Designing a nanobody against an HTH cro/C1-type domain

A phenylalanine on one of the target's helices marks this site, its aromatic ring keeping company with lysines, aspartates and leucines. The target is an HTH cro/C1-type domain-containing protein, and the binder is a nanobody. All structures and outcomes here are computer predictions of binding, with nothing measured.

Target sequence: MYHRIRDLREDKDLNQEQLAKLLNISQTTYSRYESGKLDIPTQSLIKLADFYSTSVDYLLNLTDHQKPYPRN

Starting nanobody: QVQLQESGGGLVQAGGSLRLSCAASGSLSPGSPLGWYRQAPGKQREFVAISYESVSIIAGSVKGRFTISRDNAKNTVYLQMNSLEPEDTAVYYCNVQVSYGQYWGQGTQVTVSA

Structure prediction before any mutation:
């Protein structure tokens, strides 16, 4: 389970249905992404990282550095 | 650095309408998450609406009464508030998410009288 995705959503006072709308998926699918019951597609990870102004590495707990990396 | 300036607040009777504007200046990518939060006296700040790229997200408590729109050429977001209720009385803050965190406007007071 990737707690940072849930934490970032809650910090913005958003619910799962609203994030599902952002990703153009069902709320059930988003819930499964957030709980780790379904792997998150790469495009959804990129969109979440862009929305929260952070990196995919941060979302996946691979770094504690929240600032996004420069992109080409 | 991003600067946010809200306008359009004021006093209105219940059932009335107001339109809030938030102009963003400085270095801001088109489509950055730009939106509105509000804080009533004695309550925590709550989400109202956000515009991100082509998607608009509206809080359930105001869905059907409030709409958000965006003019990317002016870096401006608008909150159209219809059918206002006294419970909508709050300071409304513009917000944007960027790499180093969030920027907030100074807030604009909306007061809805019975």
């Amino acid at each position: 389970m990737y707690h940072r995705i849930r934490d970032l959503r809650e910090d913005k006072d958003l619910n799962q249905e609203q994030l599902a709308k952002l990703l153009n998926i069902s709320q059930t699918t988003y819930s499964r992404y957030e709980s780790g019951k379904l792997d998150i597609p790469t495009q959804s990870l990129i969109k979440l990282a862009d929305f929260y102004s952070t990196s995919v590495d941060y979302l996946l707990n691979l770094t504690d550095h929240q600032k996004p990396y420069p992109r080409n | 650095q991003v600067q946010l300036q809200e306008s359009g607040g004021g006093l209105v009777q219940a059932g009335g309408s107001l339109r809030l504007s938030c102009a963003a200046s400085g270095s801001l990518s088109p489509g950055s998450p730009l939106g509105w939060y509000r804080q009533a006296p004695g309550k925590q700040r709550e989400f109202v609406a956000i515009s991100y790229e082509s998607v608009s997200i509206i809080a359930g408590s105001v869905k059907g009464r409030f709409t958000i729109s965006r003019d990317n050429a002016k870096n401006t977001v608008y909150l159209q508030m219809n059918s206002l209720e006294p419970e909508d009385t709050a300071v409304y803050y513009c917000n944007v998410q960027v790499s180093y965190g969030q920027y907030w406007g100074q807030g604009t007071q909306v007061t809805v009288s019975a």

Residues are numbered sequentially along each chain, without an antibody numbering scheme. The phenylalanine is target F51, and the nanobody begins with P33 of CDR1 and Y52 of CDR2 resting against it. Every mutation is in the nanobody, and each mutant is compared with the parent, the best design up to that point.

1. What does P33E/Y52R/V55I do in CDR1 and CDR2? Result: The mutant is far less likely to bind, by the model. In the parent, P33 lies against target F51, Y52 against target L22, K47 and F51, and V55 against target K21. The mutant has no reliable pose. Placing charges at a largely nonpolar patch is a plausible cause, though no mutation is tested alone.

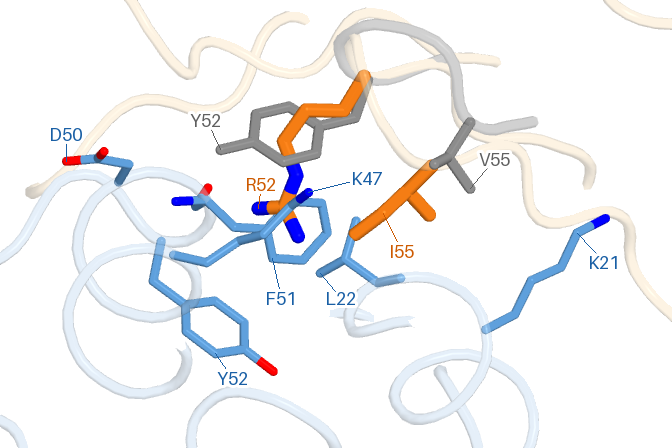
Y52R and V55I on the parent's pose near target K21, L22, K47 and F51, with old side chains gray, new ones orange and target residues blue. Dashes in these pictures mark polar contacts in a single prediction; the discussion ignores those that don't recur across predictions.

2. How does E53Q/Y100G, in CDR2 and CDR3, fare? Result: It is predicted to be helpful and becomes the parent. Position 53 trades a salt bridge with target K47 for a hydrogen bond to target D50, and binder Y52 now bonds to D50 too. G100 gives up the tyrosine's packing on target K67. A neutral amide may suit the acidic D50 better than glutamate does, but either mutation could be responsible.

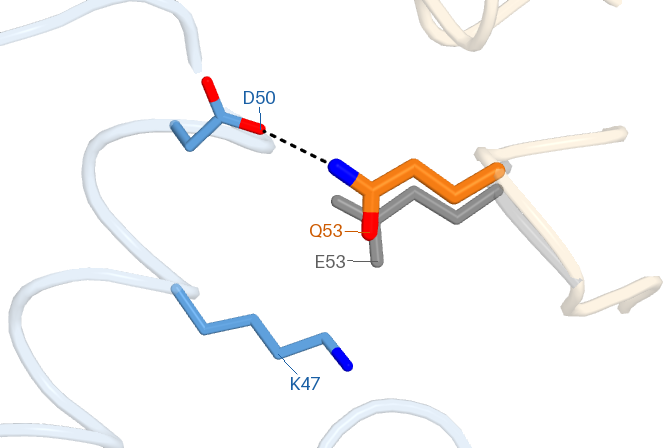
E53Q with target K47 and D50.

3. What follows from S32T in CDR1 with Q97G/S99L in CDR3? Result: The model makes binding less likely. Position 32 has no lasting contact either way. Glycine removes Q97's hydrogen bond to target K12 and its packing on target K12, Y52 and S53, while L99 only grazes target P68 and nearby residues. A new backbone bond from G100 to target S53 apparently cannot compensate.

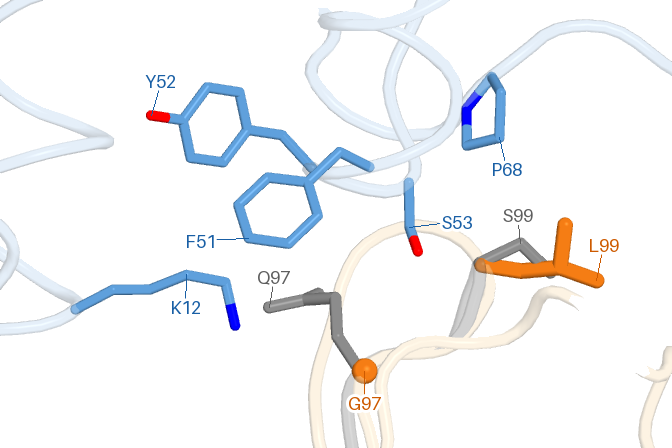
Q97G and S99L with target K12, Y52, S53 and P68.

4. What about Y52I/V55R/S56W, all in CDR2? Result: The combination is predicted to be very harmful, and the model cannot place it with confidence. Isoleucine lacks both the ring that binder Y52 lays against target L22, K47 and F51 and the hydroxyl for bonding to target D50. R55 and W56 also bring bulk, and a positive charge, near target K21.

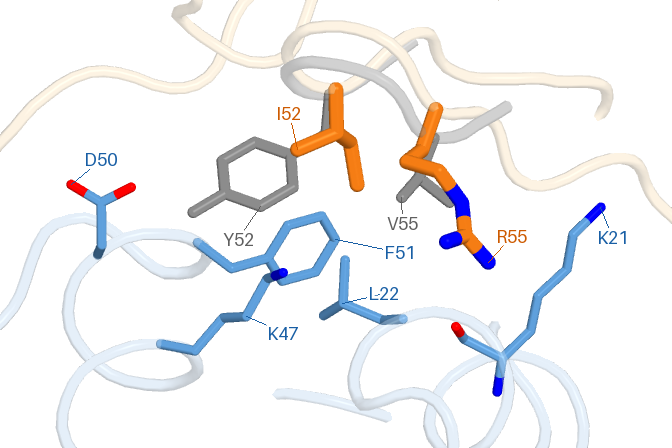
Y52I and V55R on the parent's pose, near target K21, L22, D50 and F51.

5. How does CDR2 take Y52F/V55M/I57V? Result: Binding becomes much less likely, by the model. F52 keeps the ring but loses the hydroxyl, M55 lengthens a side chain that brushes target L22, and V57 shortens one that packs on target Q18. With no dependable pose, it is unclear why such conservative substitutions cost so much.

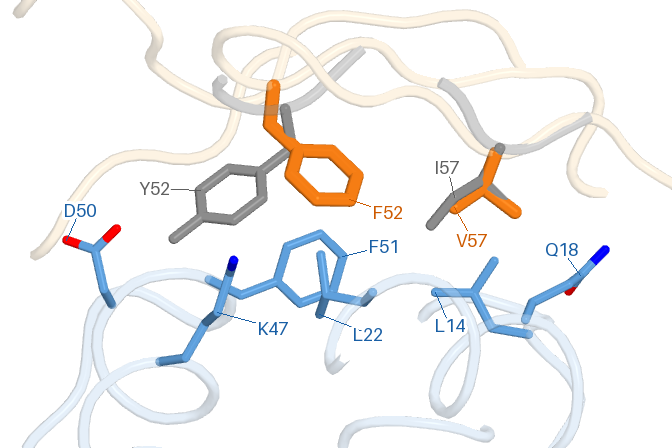
Y52F and I57V on the parent's pose, near target Q18, L22, D50 and F51.

6. What does P33R do by itself in CDR1? Result: In this parent it is predicted to be very harmful. The compact proline sits against target F51, whereas the arginine mutant finds no convincing pose. A long cation near target K12, or a looser loop, could be the reason.

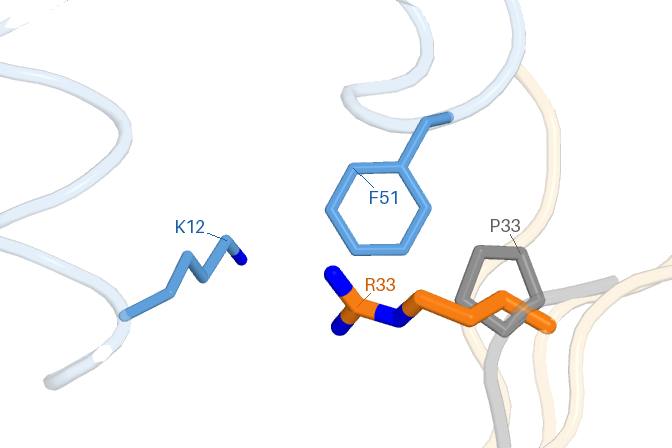
P33R with target K12 and F51.

7. And if I57L in CDR2 accompanies it, giving P33R/I57L? Result: This mutant is also far less likely to bind, by the model. P33's contact with target F51 and I57's with target Q18 give way to an uncertain pose. Since P33R alone does as much, little is learned about the leucine.

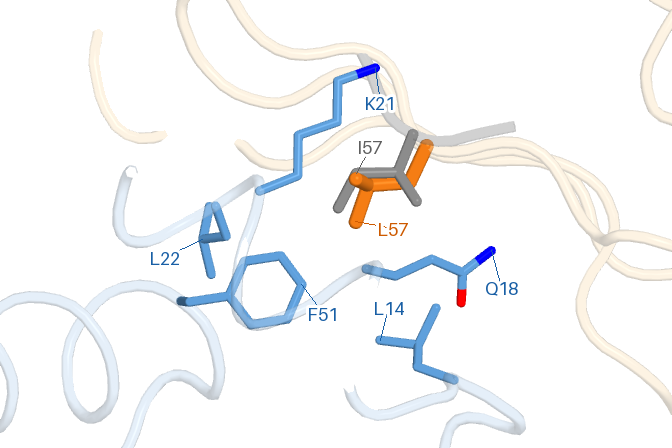
I57L with target L14, Q18, K21 and L22.

8. What is the effect of S99L alone in CDR3? Result: It is predicted to be harmless, with no real gain, so the parent stays. Leucine keeps the serine's contact with target P68 and adds packing on target S53. This suggests that mutant 3 suffers from Q97G, the likelier suspect, or from S32T or the combination.

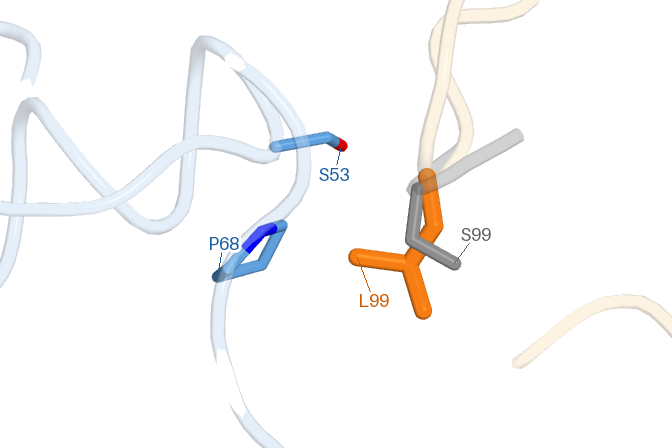
S99L with target S53 and P68.

9. What happens with S56D/I57L in CDR2 and Q102D in CDR3? Result: The mutant is more likely to bind, by the model, and is carried forward. D56 keeps the backbone hydrogen bond to target K21, and L57 packs on K21 as well as target Q18. D102 loses a glancing contact with target K12. Elsewhere, framework F47 reaches target Q18, while binder Q97 gains a backbone bond to target S53 and stops packing on K12. The aspartates may complement the target's lysines, but neither forms a salt bridge, and the credit cannot be divided.

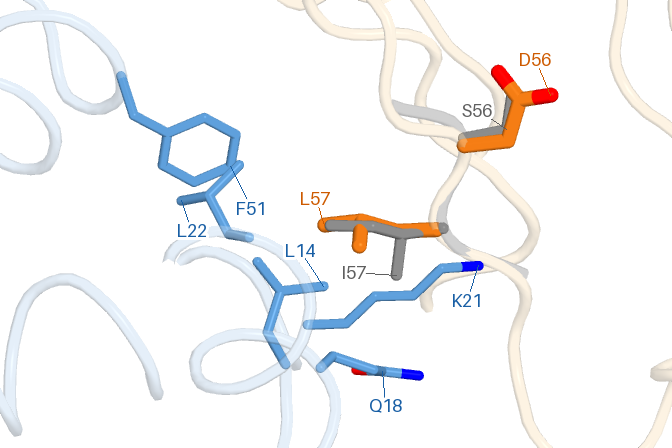
I57L and S56D with target Q18, K21 and L22.

10. How does L57Y/Q97R/S99F, across CDR2 and CDR3, compare? Result: The prediction is that it is severely harmful, leaving no trustworthy pose. Q97 hydrogen-bonds to target K12, so arginine there would set like charges side by side. Rings also replace L57, against target Q18 and K21, and S99, against target P68, and might crowd them.

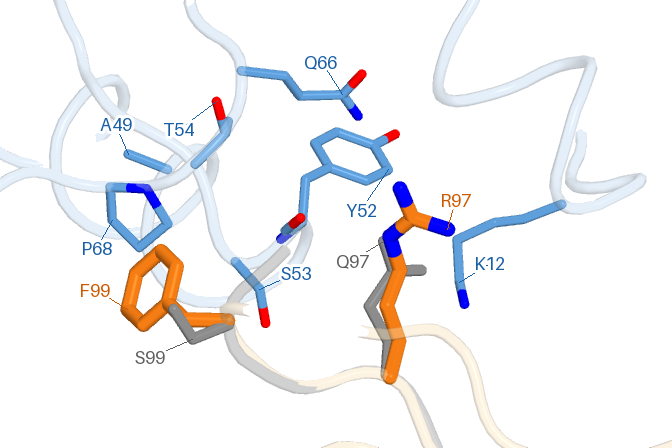
Q97R and S99F on the parent's pose, near target K12, Y52, S53 and P68.

11. What comes of Q53E/L57D in CDR2 with G100H in CDR3? Result: By the model, the chance of binding falls sharply. No pose is well defined. E53 returns an acid to the neighborhood of target D50, D57 takes away the nonpolar surface that meets target Q18 and K21, and H100 adds bulk near target S53, K67 and P68. Any of these could contribute.

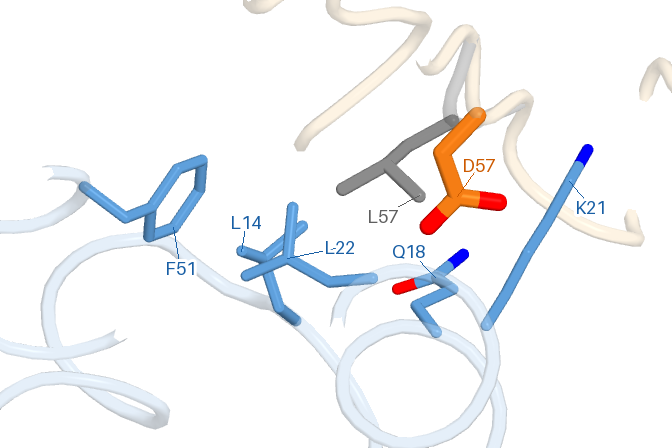
L57D on the parent's pose, near target L14, Q18 and K21.

12. What does P33F/A59T/S99Y, with a mutation in each CDR, do? Result: It is predicted to be harmful. The pose shifts, with F33 against target D50 and F51, T59 bonded to the backbone of target K12, and Y99 on target R71 instead of P68. Framework Y37 loses its packing on target K12 and its bond to that backbone, bonding to the side chain instead, and F47 loses its backbone bond to target D13. The new contacts seem a poor exchange for the original framework fit.

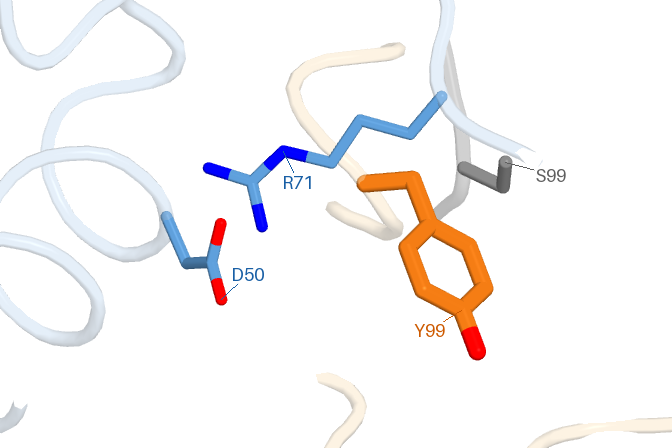
S99Y with target D50 and R71, the parent laid onto the mutant's pose.

13. How about I50F/Y52F in CDR2 with G100P in CDR3? Result: The model finds this mutant less likely to bind. I50 packs on target F51, but the larger F50 only skims it. F52 stays against target L22 and F51 without the hydrogen bond to target D50, and P100 has no stable contact. L57 also leaves target Q18. These losses may outweigh gains such as V55's packing on target L22.

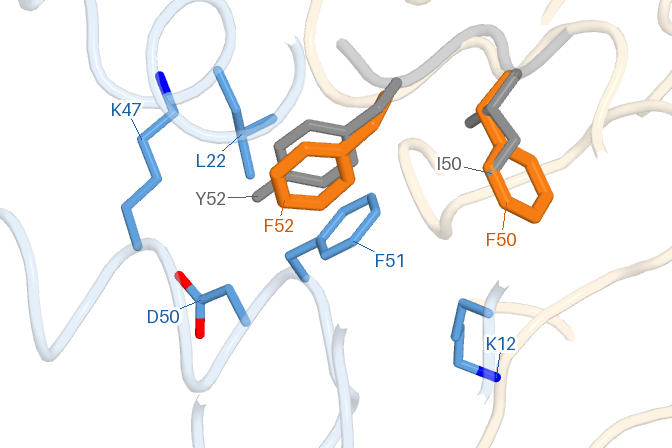
Y52F and I50F with target L22, K47, D50 and F51.

14. What does V55A/G100T do in CDR2 and CDR3? Result: The pair is predicted to be very harmful, and its pose is unresolved. Alanine trims the valine that packs on target K21, while threonine adds a branched side chain where glycine passes close to target S53, K67 and P68. Lost packing or a constrained loop could each explain it.

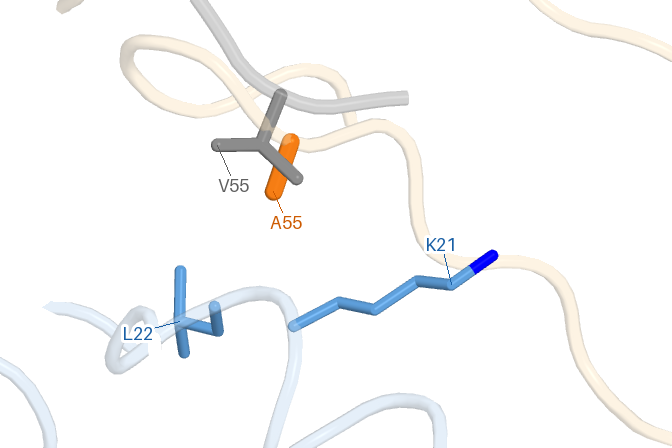
V55A with target K21 and L22.

15. What about Y52R/Q53H in CDR2 with V98T in CDR3? Result: The mutant is much less likely to bind, according to the model, which settles on no pose. Q53 touches target K47 and D50 only lightly, as V98 does target S53. The largest apparent sacrifice is binder Y52, whose ring and hydroxyl give way to a positive charge near target K47.

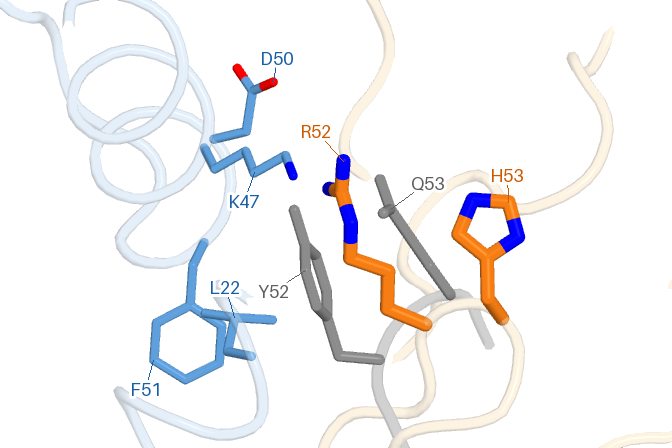
Y52R and Q53H with target L22, K47, D50 and F51.

16. What does P33R do in CDR1 of the present parent? Result: Here it is predicted to be harmless, though no improvement, and it is not kept. Like proline, R33 packs on target F51. It adds hydrogen bonds to that residue's backbone and to target S53, perhaps offset by its nearness to the positive target K12. This parent differs from that of mutant 6 by S56D/I57L/Q102D, so a mutation's predicted effect can depend heavily on its background.

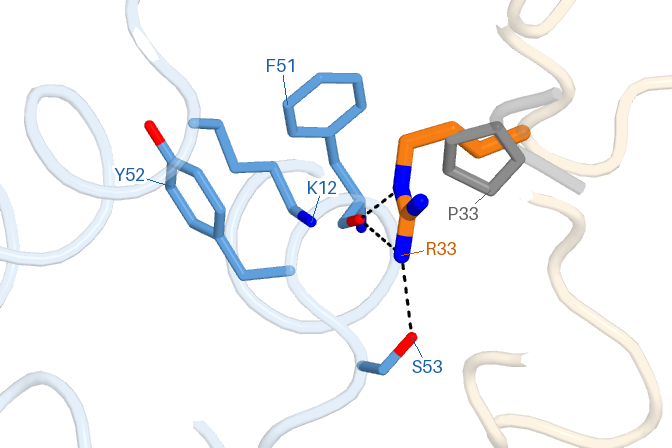
P33R with target K12, F51 and S53.

17. How does V55L/A59E fare in CDR2? Result: Its predicted effect is strongly harmful, with no credible pose. Leucine enlarges the valine lying against target K21, and glutamate puts a long, charged side chain where alanine just reaches target Q18. Crowding is possible at either position.

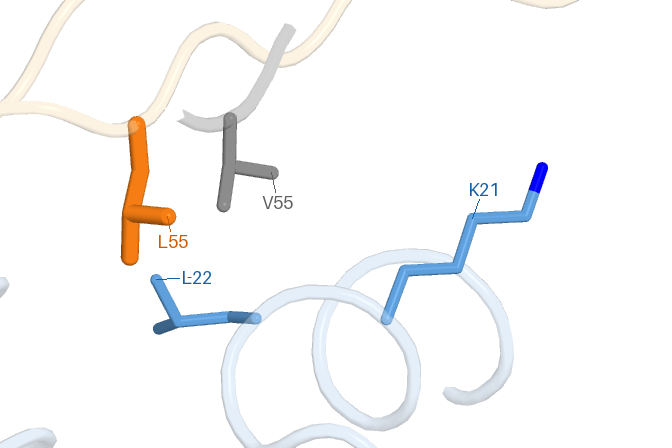
V55L with target K21 and L22.

18. What does S99G do alone in CDR3? Result: The model rates it more likely to bind, and it becomes the parent. The serine's packing on target P68 disappears, and the backbones of G99 and G100 hydrogen-bond to target S53, replacing the bond from Q97's backbone. Since leucine's extra packing brings no gain in mutant 8, the benefit probably comes from glycine's freedom to bring the main chain close.

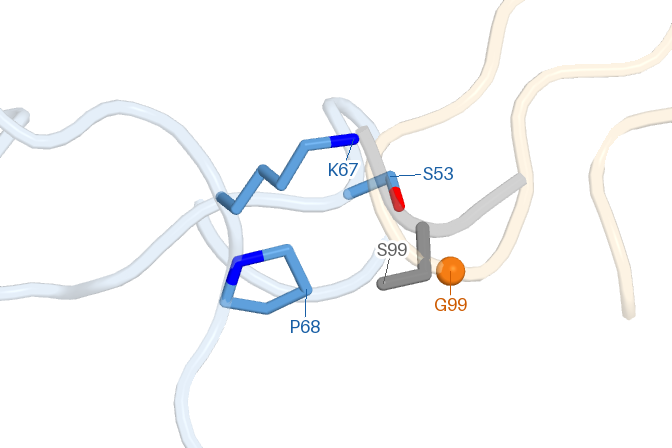
S99G with target S53, K67 and P68.

19. What follows from S29T/P33R in CDR1 with Y52F in CDR2? Result: The set is predicted to be harmful and is dropped. Position 29 stays out of steady contact. R33 still meets target F51 but presses against the like-charged target K12, and F52 keeps its packing while losing the hydrogen bond to target D50. Q97's bond to target K12 and the glycines' bonds to target S53 also vanish, so the cost may be spread across the interface.

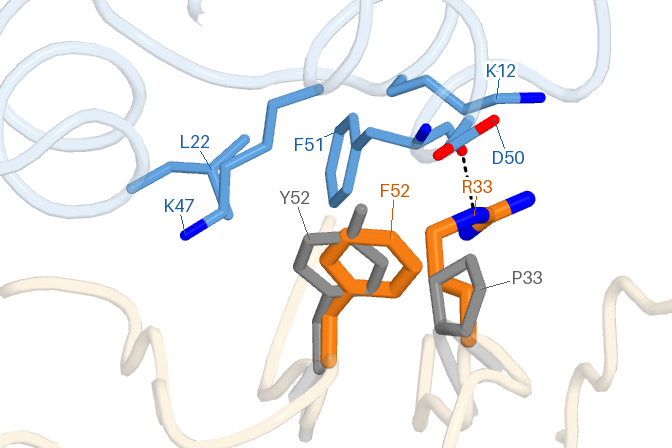
Y52F and P33R with target K12, L22, D50 and F51.

The best design is mutant 18, which carries E53Q/S56D/I57L/S99G/Y100G/Q102D. By the model it is far more likely to bind than the starting nanobody, and its predicted interface is a confident one.

Final nanobody: QVQLQESGGGLVQAGGSLRLSCAASGSLSPGSPLGWYRQAPGKQREFVAISYQSVDLIAGSVKGRFTISRDNAKNTVYLQMNSLEPEDTAVYYCNVQVGGGDYWGQGTQVTVSA

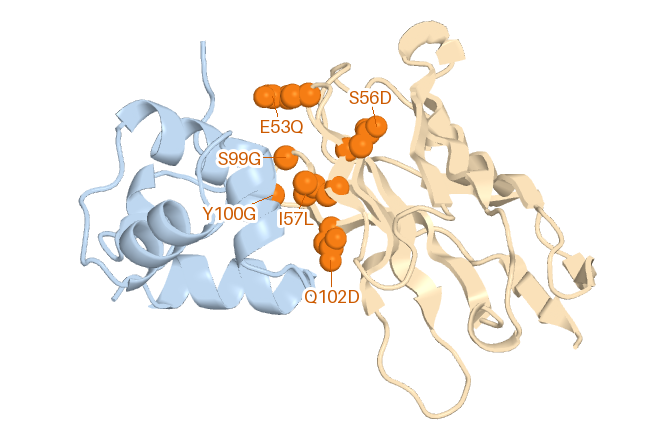
The whole final complex, target pale blue and nanobody pale orange, with side chains that differ from the start as orange spheres.

What does this target want from a binder? The predictions favor nonpolar cover for target F51, supplied by binder P33, I50 and Y52. Tyrosine suits binder position 52 because its ring also meets target L22 and K47 while its hydroxyl bonds to target D50, as does the neutral Q53. Every mutant that replaces this tyrosine does worse, although each carries other mutations too.

Along target Q18 and K21, the predictions favor the aliphatic V55 and L57, with backbone hydrogen bonds from D56 and I58. Target K12 takes hydrogen bonds from Q97 and framework Y37, and framework F47 holds target D13, L14 and Q18. At positions 99 and 100, glycines let the CDR3 backbone bond to target S53.

The predictions argue against positive charge near target K12, where R33 is at best neutral, and against large side chains that accompany a displaced framework. Replacing V55 or Q97 also looks risky, with the caution that neither is ever mutated alone.